Engineer: Which surface of protein ninG does this antibody Fv cover?

Target: MSKSKLVKKLDQIFSKYIRWYYADANGYVSCYTCGTTKPVKEMQAGHFQSRRHYATRWLSDNCRPQCVKCNMFMQGNIWIYGNKLKAEIGEDKFDKLIQLSNTSVKRSKQDYEDMIKYYKDELNKFM

Starting heavy chain (HC) and light chain (LC): VH: EVQLVESGGGLVQPGRSLRLSCAASGFTFKKHAMHWARQVPGKGLEWVSGITEARDITEYADSVKGRFAMSRDNAKNSLYLEMNSLRTEDTALYYCAKRGAKERGDFRGGLDVWGQGTTVTVSS VL: DIQMTQSPSSLSASVGDRVTITCRASQSIEEFFSWYQQKPGKAPKLLINSASTLQSGVPPWFSGSGSGTDFTLTISSLQPEDFATYYCQQHYKIPWTFGQGTKVEIK

Here is the predicted structure of the unmutated complex.
């Protein structure tokens, strides 16, 4: 499987993991920035630091559930997102997340396969 | 009263197909992950497959992967197992089982309600 | 796959006896572990959730303990209704796996 196909697979698995992690006992999850509650399938995994930054693209602290409106039509609703995330994870971790997003990372096919296995195992615990 | 009632078992020849159904009542079916397990005569319990509330995660035991397809119809409170290319090793009592509700970030639950099972016999 | 090994495979006991059943996982499963009771002709019944939490309606003479790889089900004073087969299960990684079972019989 090519690296580009592995990245797509990892994106899909990671998105499901984020949405299920924040789901309530009934499989509903609240948008991090507006509070709208929807079934897991209808929610998206919104990134604080853009998905273009591979160093932070698949980090749990960089991702929260977001509705389509906030994530796609309000450009991630970043002002509210940043303030809420900083309060949640603390200023030190928040600053380190921003710093990490500005670094380069190179990953092998095996690195992507290992990440896919890790998040697949975590995701399957929600079943 | 929470109930799971399996149906669709029977005697079939190897290589044939069978579809199991599980009718759920007494709880909000669409809010719970559902599973199939089986018990081979003279042996213990074996997990077969599981499906989440929204059907976005479906997994199978290696012994049935590629041959069995699990699905659910939340409007009909029903769980299904389509069993293709049946083998004699698939002979078992098949149980439908419900996973308890989960707390946010908590995925430590067993199967809290089971049906009485439906028998599948695969023999020449 | 994570192998779950129960000990013993069977035992004979009298009413009032203390019974201990063990289950060992081939790798750490944290507390993603459950115990089930099954009586002849009946479906399995969840007894102990998450290694140590008694399910509603389970008598107080049942208890579970352990984390990681070694888990124990204890019946502190065996009652007539407790003669059954007991199964352990891990739900840490797919495929979920059960122990082979422990049959508790009347002496």
């Amino acid at each position: 499987m090519s690296k580009s196909k592995l990245v797509k697979k990892l994106d899909q698995i990671f998105s499901k993991y984020i949405r299920w992690y924040y789901a309530d006992a009934n499989g509903y999850v609240s948008c991090y920035t507006c509070g709208t509650t929807k079934p897991v399938k209808e929610m998206q995994a919104g990134h604080f630091q853009s998905r273009r930054h591979y160093a932070t693209r698949w980090l749990s602290d960089n991702c929260r559930p977001q509705c389509v409106k906030c994530n796609m039509f309000m450009q991630g609703n970043i002002w509210i997102y940043g303030n809420k995330l900083k309060a949640e994870i603390g200023e030190d971790k928040f600053d380190k997340l921003i710093q990490l997003s500005n670094t380069s990372v190179k990953r092998s096919k095996q690195d992507y396969e290992d990440m896919i296995k890790y998040y697949k195992d975590e995701l399957n615990k929600f079943m | 009263e929470v109930q799971l009632v399996e149906s669709g078992g029977g005697l079939v020849q190897p290589g044939r197909s069978l579809r199991l159904s599980c009718a759920a009542s007494g709880f909000t079916f669409k809010k719970h992950a559902m599973h199939w397990a089986r018990q081979v005569p003279g042996k213990g319990l074996e997990w077969v497959s599981g499906i989440t509330e929204a059907r976005d995660i479906t997994e199978y035991a290696d012994s049935v992967k590629g041959r069995f397809a699990m699905s659910r119809d939340n409007a009909k409170n029903s769980l299904y197992l389509e069993m293709n290319s049946l083998r004699t090793e698939d002979t078992a009592l098949y149980y439908c089982a419900k996973r308890g509700a989960k707390e946010r970030g908590d995925f430590r639950g067993g199967l809290d309600v089971w049906g009485q099972g439906t028998t599948v016999t695969v023999s020449s | 796959d994570i192998q779950m090994t129960q000990s013993p495979s069977s035992l004979s006991a009298s009413v009032g006896d203390r019974v201990t059943i063990t289950c060992r996982a081939s790798q750490s499963i944290e507390e993603f572990f459950s115990w089930y009771q099954q009586k002849p002709g009946k479906a399995p019944k969840l007894l102990i959730n998450s290694a140590s939490t008694l399910q509603s309606g389970v008598p107080p003479w049942f208890s579970g303990s352990g984390s990681g790889t070694d888990f124990t089900l204890t019946i502190s004073s065996l009652q007539p209704e407790d003669f059954a087969t007991y199964y352990c299960q891990q739900h840490y990684k797919i495929p979920w796996t059960f122990g082979q079972g422990t049959k508790v019989e009347i002496k």

Analyst: Mainly the helix and loop from Lys16 to Asn26, and the C-terminal stretch from Lys120 to Met127. Numbering is sequential along each chain, and residues without HC or LC are the target's. All structures and binding effects here are computed, and none has been tested experimentally.

Engineer: What does HC p.Phe107Tyr do in CDR-H3?

Analyst: It brings a large predicted gain and becomes the incumbent, the design to build on. Phenylalanine rests against Lys125 and Phe126. Tyrosine keeps those contacts, reaches Tyr17 and Tyr21, and hydrogen-bonds to Tyr17 and Glu122. Its hydroxyl probably suits the polar rim of this aromatic patch.

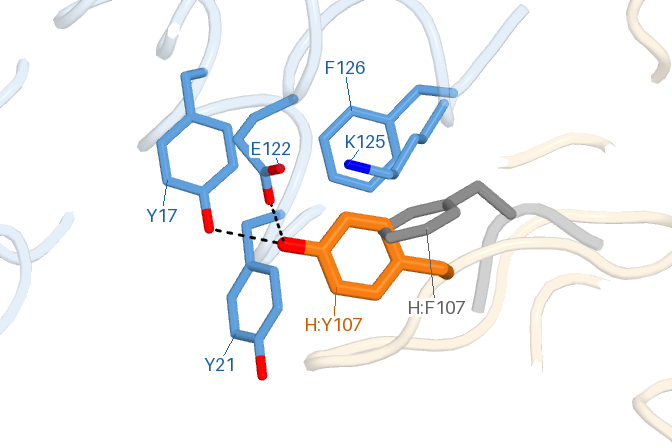
HC p.Phe107Tyr, old side chain gray and new orange, with target Tyr17, Tyr21, Glu122, Lys125 and Phe126 in blue. Dashes in these pictures mark polar contacts in a single prediction; the text follows the consensus of the predictions, so the two can differ.

Engineer: And HC p.Glu53Tyr + HC p.Tyr107Lys?

Analyst: That mutant is predicted to bind far worse. In the incumbent, HC Glu53 of CDR-H2 touches Trp20, while HC Tyr107 occupies the aromatic patch. Losing that ring may hurt, but the mutant cannot be placed reliably, and neither substitution can be singled out.

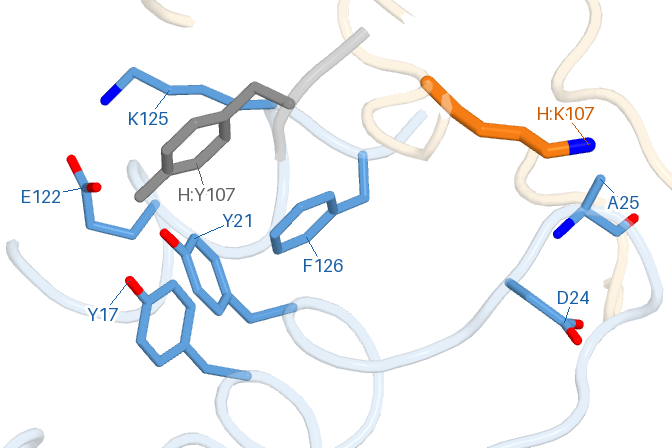
HC p.Tyr107Lys overlaid on the earlier pose, near Tyr17, Tyr21, Glu122 and Phe126.

Engineer: How about HC p.Thr52Asn + HC p.Arg108His?

Analyst: The modelled interface improves, and both carry forward. In CDR-H2, HC Asn52 keeps threonine's contact with Met127 but leaves Trp20. In CDR-H3, HC His108 gives up arginine's packing and hydrogen bond with Phe126. The pose shifts: HC Ala54 meets Trp20, HC Ile57 meets Phe126, and HC Glu59 hydrogen-bonds to Asn124. This rearrangement may outweigh the losses, though each substitution's share is unknown.

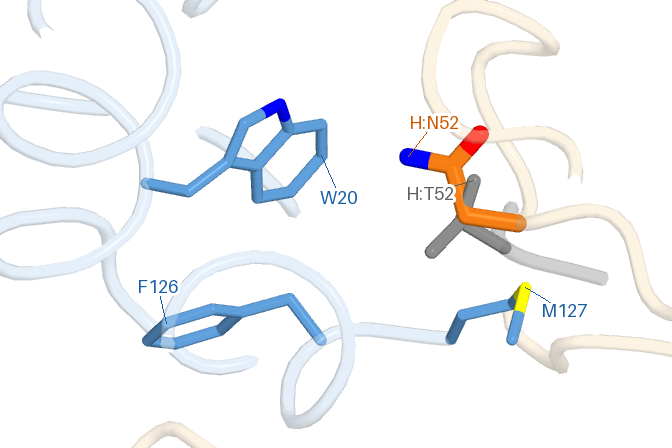
HC p.Thr52Asn beside Trp20, Phe126 and Met127.

Engineer: What follows from the reversion HC p.Tyr107Phe?

Analyst: Predicted binding is weaker, so tyrosine stays. In the shifted pose, HC Tyr107 lies against Phe126 and Met127, its backbone bonded to that of Lys125. Phenylalanine touches Lys125 and Phe126 without that hydrogen bond, and HC Ile57 leaves Phe126. Tyrosine may help hold this arrangement.

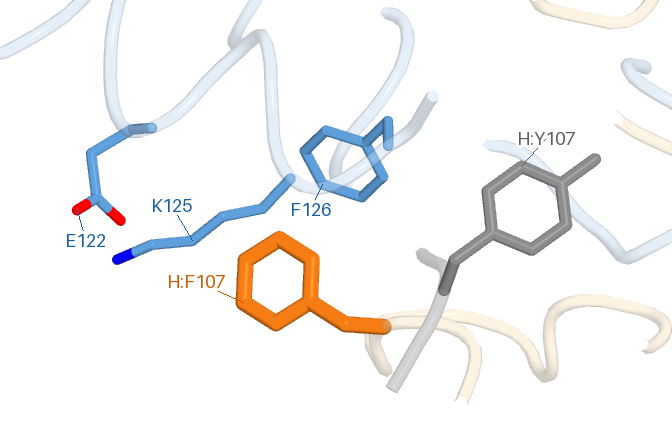
HC p.Tyr107Phe near Glu122, Lys125 and Phe126, with the old binder overlaid on the new pose.

Engineer: What about LC p.Tyr92Asn + LC p.Ile94Phe in CDR-L3?

Analyst: It is a large predicted loss. LC position 92 only grazes the target either way, and LC Phe94 meets Asn124 and Met127 as isoleucine does. HC Ile57 loses Phe126, but these small changes hardly explain the size of the drop.

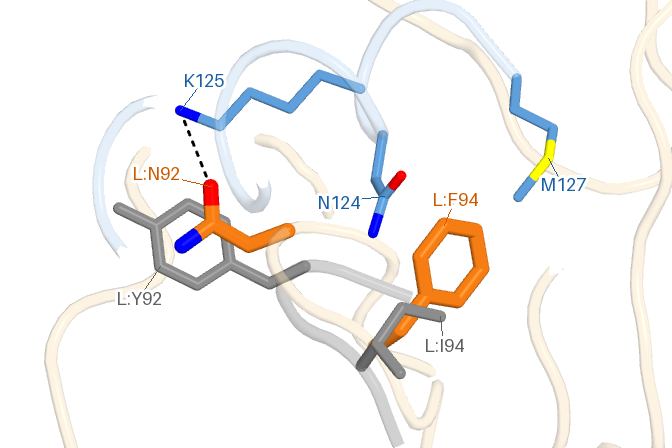
LC p.Tyr92Asn + LC p.Ile94Phe with Asn124, Lys125 and Met127.

Engineer: And HC p.Glu53Gln + HC p.Tyr107Phe?

Analyst: This mutant is predicted to bind better and becomes the incumbent. HC Gln53 still touches Trp20 and adds a hydrogen bond to the Ala25 backbone, while HC Phe107 retains only Phe126. HC Lys102 also gains a bond to the Trp20 backbone. Since the reversion alone is unfavorable, glutamine is the likely source of the gain: its amide can donate a hydrogen bond, which glutamate's carboxylate cannot.

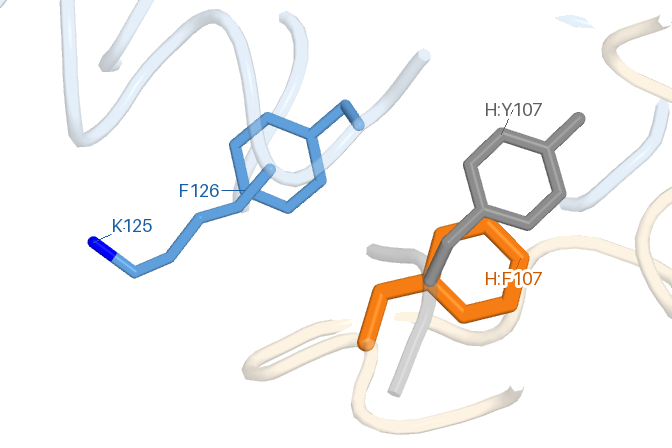
HC p.Tyr107Phe near Lys125 and Phe126, with the old binder superimposed on the new pose.

Engineer: How does HC p.Arg99Val + HC p.Asp106Leu fare in CDR-H3?

Analyst: The modelled interface deteriorates sharply, leaving no dependable pose. In the incumbent, HC Arg99 hydrogen-bonds to the backbone of Lys125 and Met127, whereas HC Asp106 only brushes Tyr21. Valine's side chain cannot make those bonds, a plausible cause, although leucine could contribute.

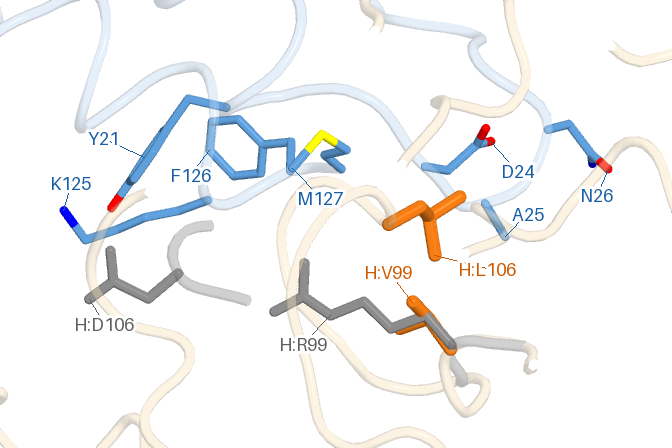
HC p.Arg99Val + HC p.Asp106Leu overlaid on the earlier pose, near Tyr21, Lys125 and Met127.

Engineer: What does LC p.Lys93His do?

Analyst: It is predicted to be harmless, but no better, so the incumbent stands. Histidine stays against Asp121 without lysine's salt bridge, and LC Tyr92 loses its backbone hydrogen bond to Lys125. Those interactions seem to add little on balance.

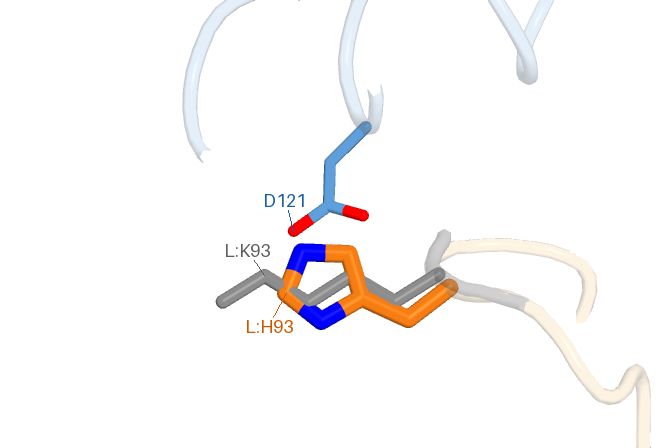
LC p.Lys93His beside Asp121.

Engineer: And LC p.Gln55Ala + LC p.Lys93His?

Analyst: Predicted binding is about unchanged, and neither is kept. Histidine behaves as before. LC position 55, in CDR-L2, has no lasting target contact as glutamine or alanine, which probably explains its tolerance.

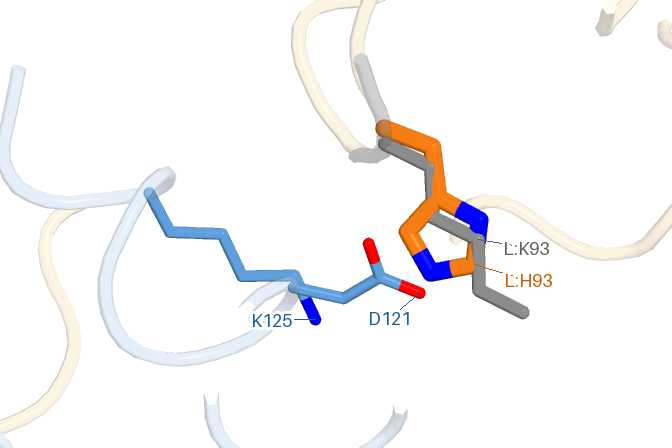
LC p.Lys93His with Asp121 and Lys125.

Engineer: What happens with HC p.Asp56Gly + HC p.Phe107Tyr?

Analyst: The pair is predicted to be very harmful. HC Asp56 in CDR-H2 nestles against Lys16 and Trp20 and hydrogen-bonds to both, while HC Phe107 touches Phe126. The mutant has no trustworthy pose to compare. Tyrosine is favorable in earlier backgrounds, so suspicion falls on glycine, which removes a side chain and may loosen the loop, but its effect is not isolated.

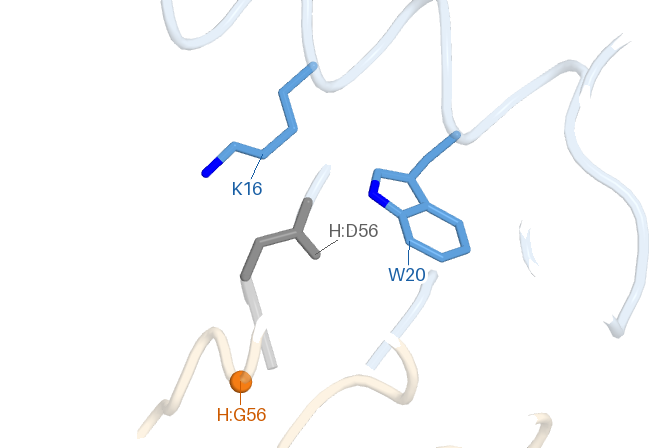
HC p.Asp56Gly placed on the earlier pose, beside Lys16 and Trp20.

Engineer: How about HC p.Arg104Val + LC p.Phe32Gln?

Analyst: It is predicted to bind worse. In CDR-H3, valine keeps arginine's packing against Tyr22 and Asp24 but loses its hydrogen bond to the Tyr22 backbone. In CDR-L1, glutamine gives up phenylalanine's contact with Lys125. HC Lys102 also loses its backbone pairing with Ala25. Any of these could matter.

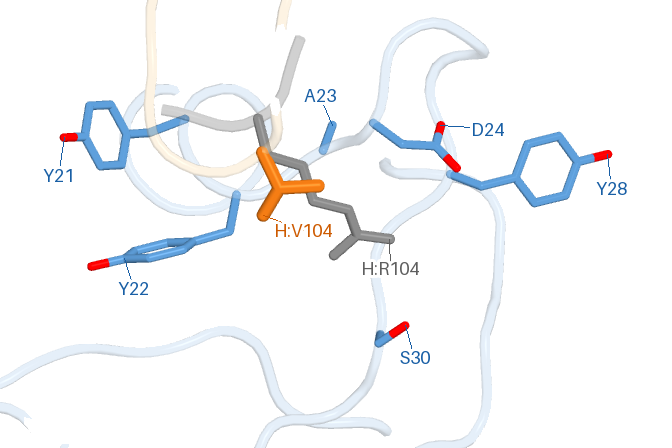
HC p.Arg104Val near Tyr21, Tyr22, Ala23 and Asp24.

Engineer: And HC p.Arg104Val alone?

Analyst: Also a predicted loss, so arginine stays. The same hydrogen bond disappears, and new contacts from HC Phe107 to Tyr21 and Lys125 do not compensate. This position appears to benefit from a long donor that reaches the Tyr22 backbone.

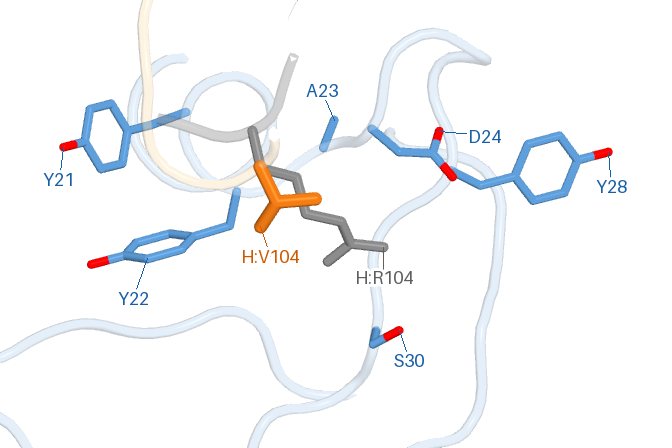
HC p.Arg104Val with Tyr22, Asp24, Tyr28 and Ser30.

Engineer: What does LC p.Ile94Leu do?

Analyst: The modelled interface deteriorates. Leucine still touches Asn124 and Met127, but HC Glu59 loses its packing against Asn124, and LC Tyr92 its bond to Lys125. Isoleucine's branching near the backbone may fit more neatly, consistent with the earlier mutant carrying phenylalanine here.

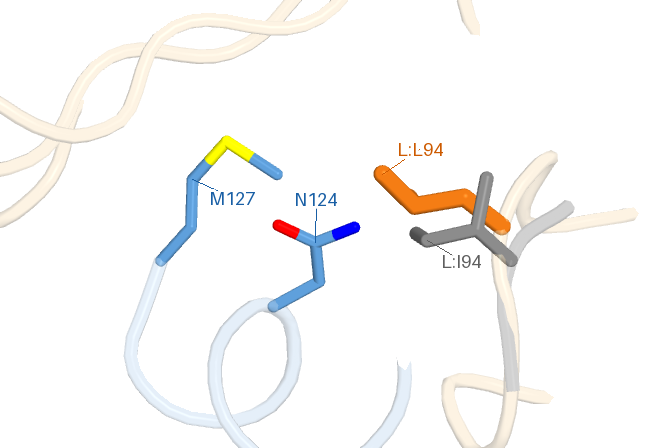
LC p.Ile94Leu beside Asn124 and Met127.

Engineer: And HC p.Lys31Gly + HC p.Asp106Tyr?

Analyst: Predicted binding is weaker. HC position 31, in CDR-H1, only skims Ala25 and Asn26 before and after. Unlike aspartate, HC Tyr106 settles into the aromatic patch and hydrogen-bonds to Tyr17 and Glu122. However, HC Phe107 loses Phe126 and HC Trp47 loses Met127. The new ring may compete with its neighbor, or glycine may loosen CDR-H1.

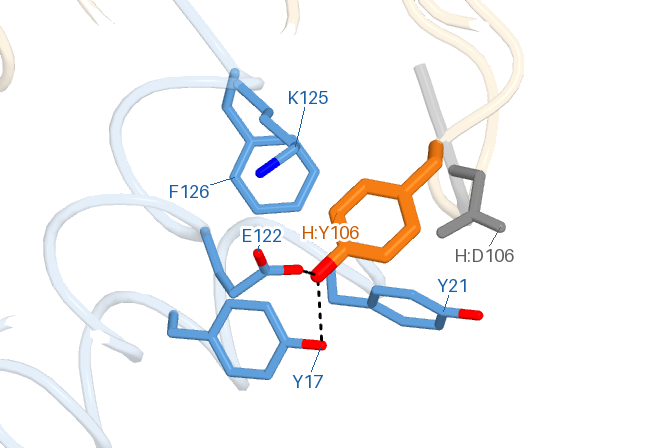
HC p.Asp106Tyr among Tyr17, Tyr21, Glu122, Lys125 and Phe126.

Engineer: Which design is best overall?

Analyst: HC p.Thr52Asn + HC p.Glu53Gln + HC p.Arg108His, with HC position 107 back at phenylalanine. It has a confidently modelled interface and is predicted to bind far better than the start.

Sequence: VH: EVQLVESGGGLVQPGRSLRLSCAASGFTFKKHAMHWARQVPGKGLEWVSGINQARDITEYADSVKGRFAMSRDNAKNSLYLEMNSLRTEDTALYYCAKRGAKERGDFHGGLDVWGQGTTVTVSS VL: DIQMTQSPSSLSASVGDRVTITCRASQSIEEFFSWYQQKPGKAPKLLINSASTLQSGVPPWFSGSGSGTDFTLTISSLQPEDFATYYCQQHYKIPWTFGQGTKVEIK

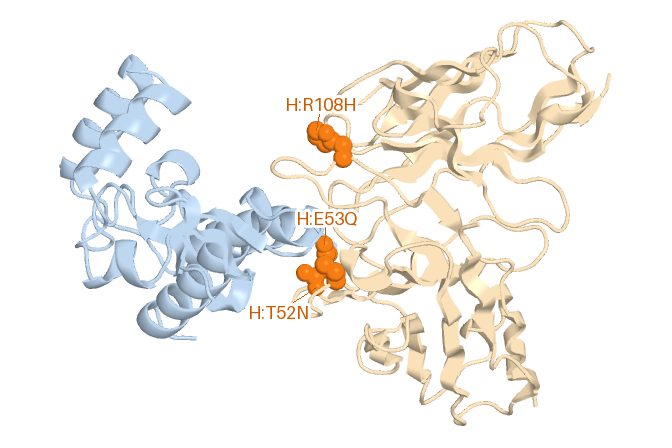
The final complex, target pale blue and binder pale orange, with side chains differing from the start as orange spheres.

Engineer: So what does this target want from a binder?

Analyst: The predictions favor hydrophobic cover for Trp20, Phe126 and Met127, supplied by HC Ile57, LC Ile94 and a ring at HC position 107, where tyrosine beats phenylalanine whenever it is the only difference. Around that core, they favor long hydrogen-bond donors reaching the target's backbone: HC Gln53, HC Arg99, HC Lys102 and HC Arg104. HC Asn52 and HC His108 are favored as a pair, while the LC Lys93 salt bridge looks dispensable.

They argue against HC Val104 and LC Leu94. With less certainty, because the evidence comes from paired substitutions, they also disfavor removing HC Asp56, HC Arg99 or the ring at HC position 107, and adding another ring at HC position 106.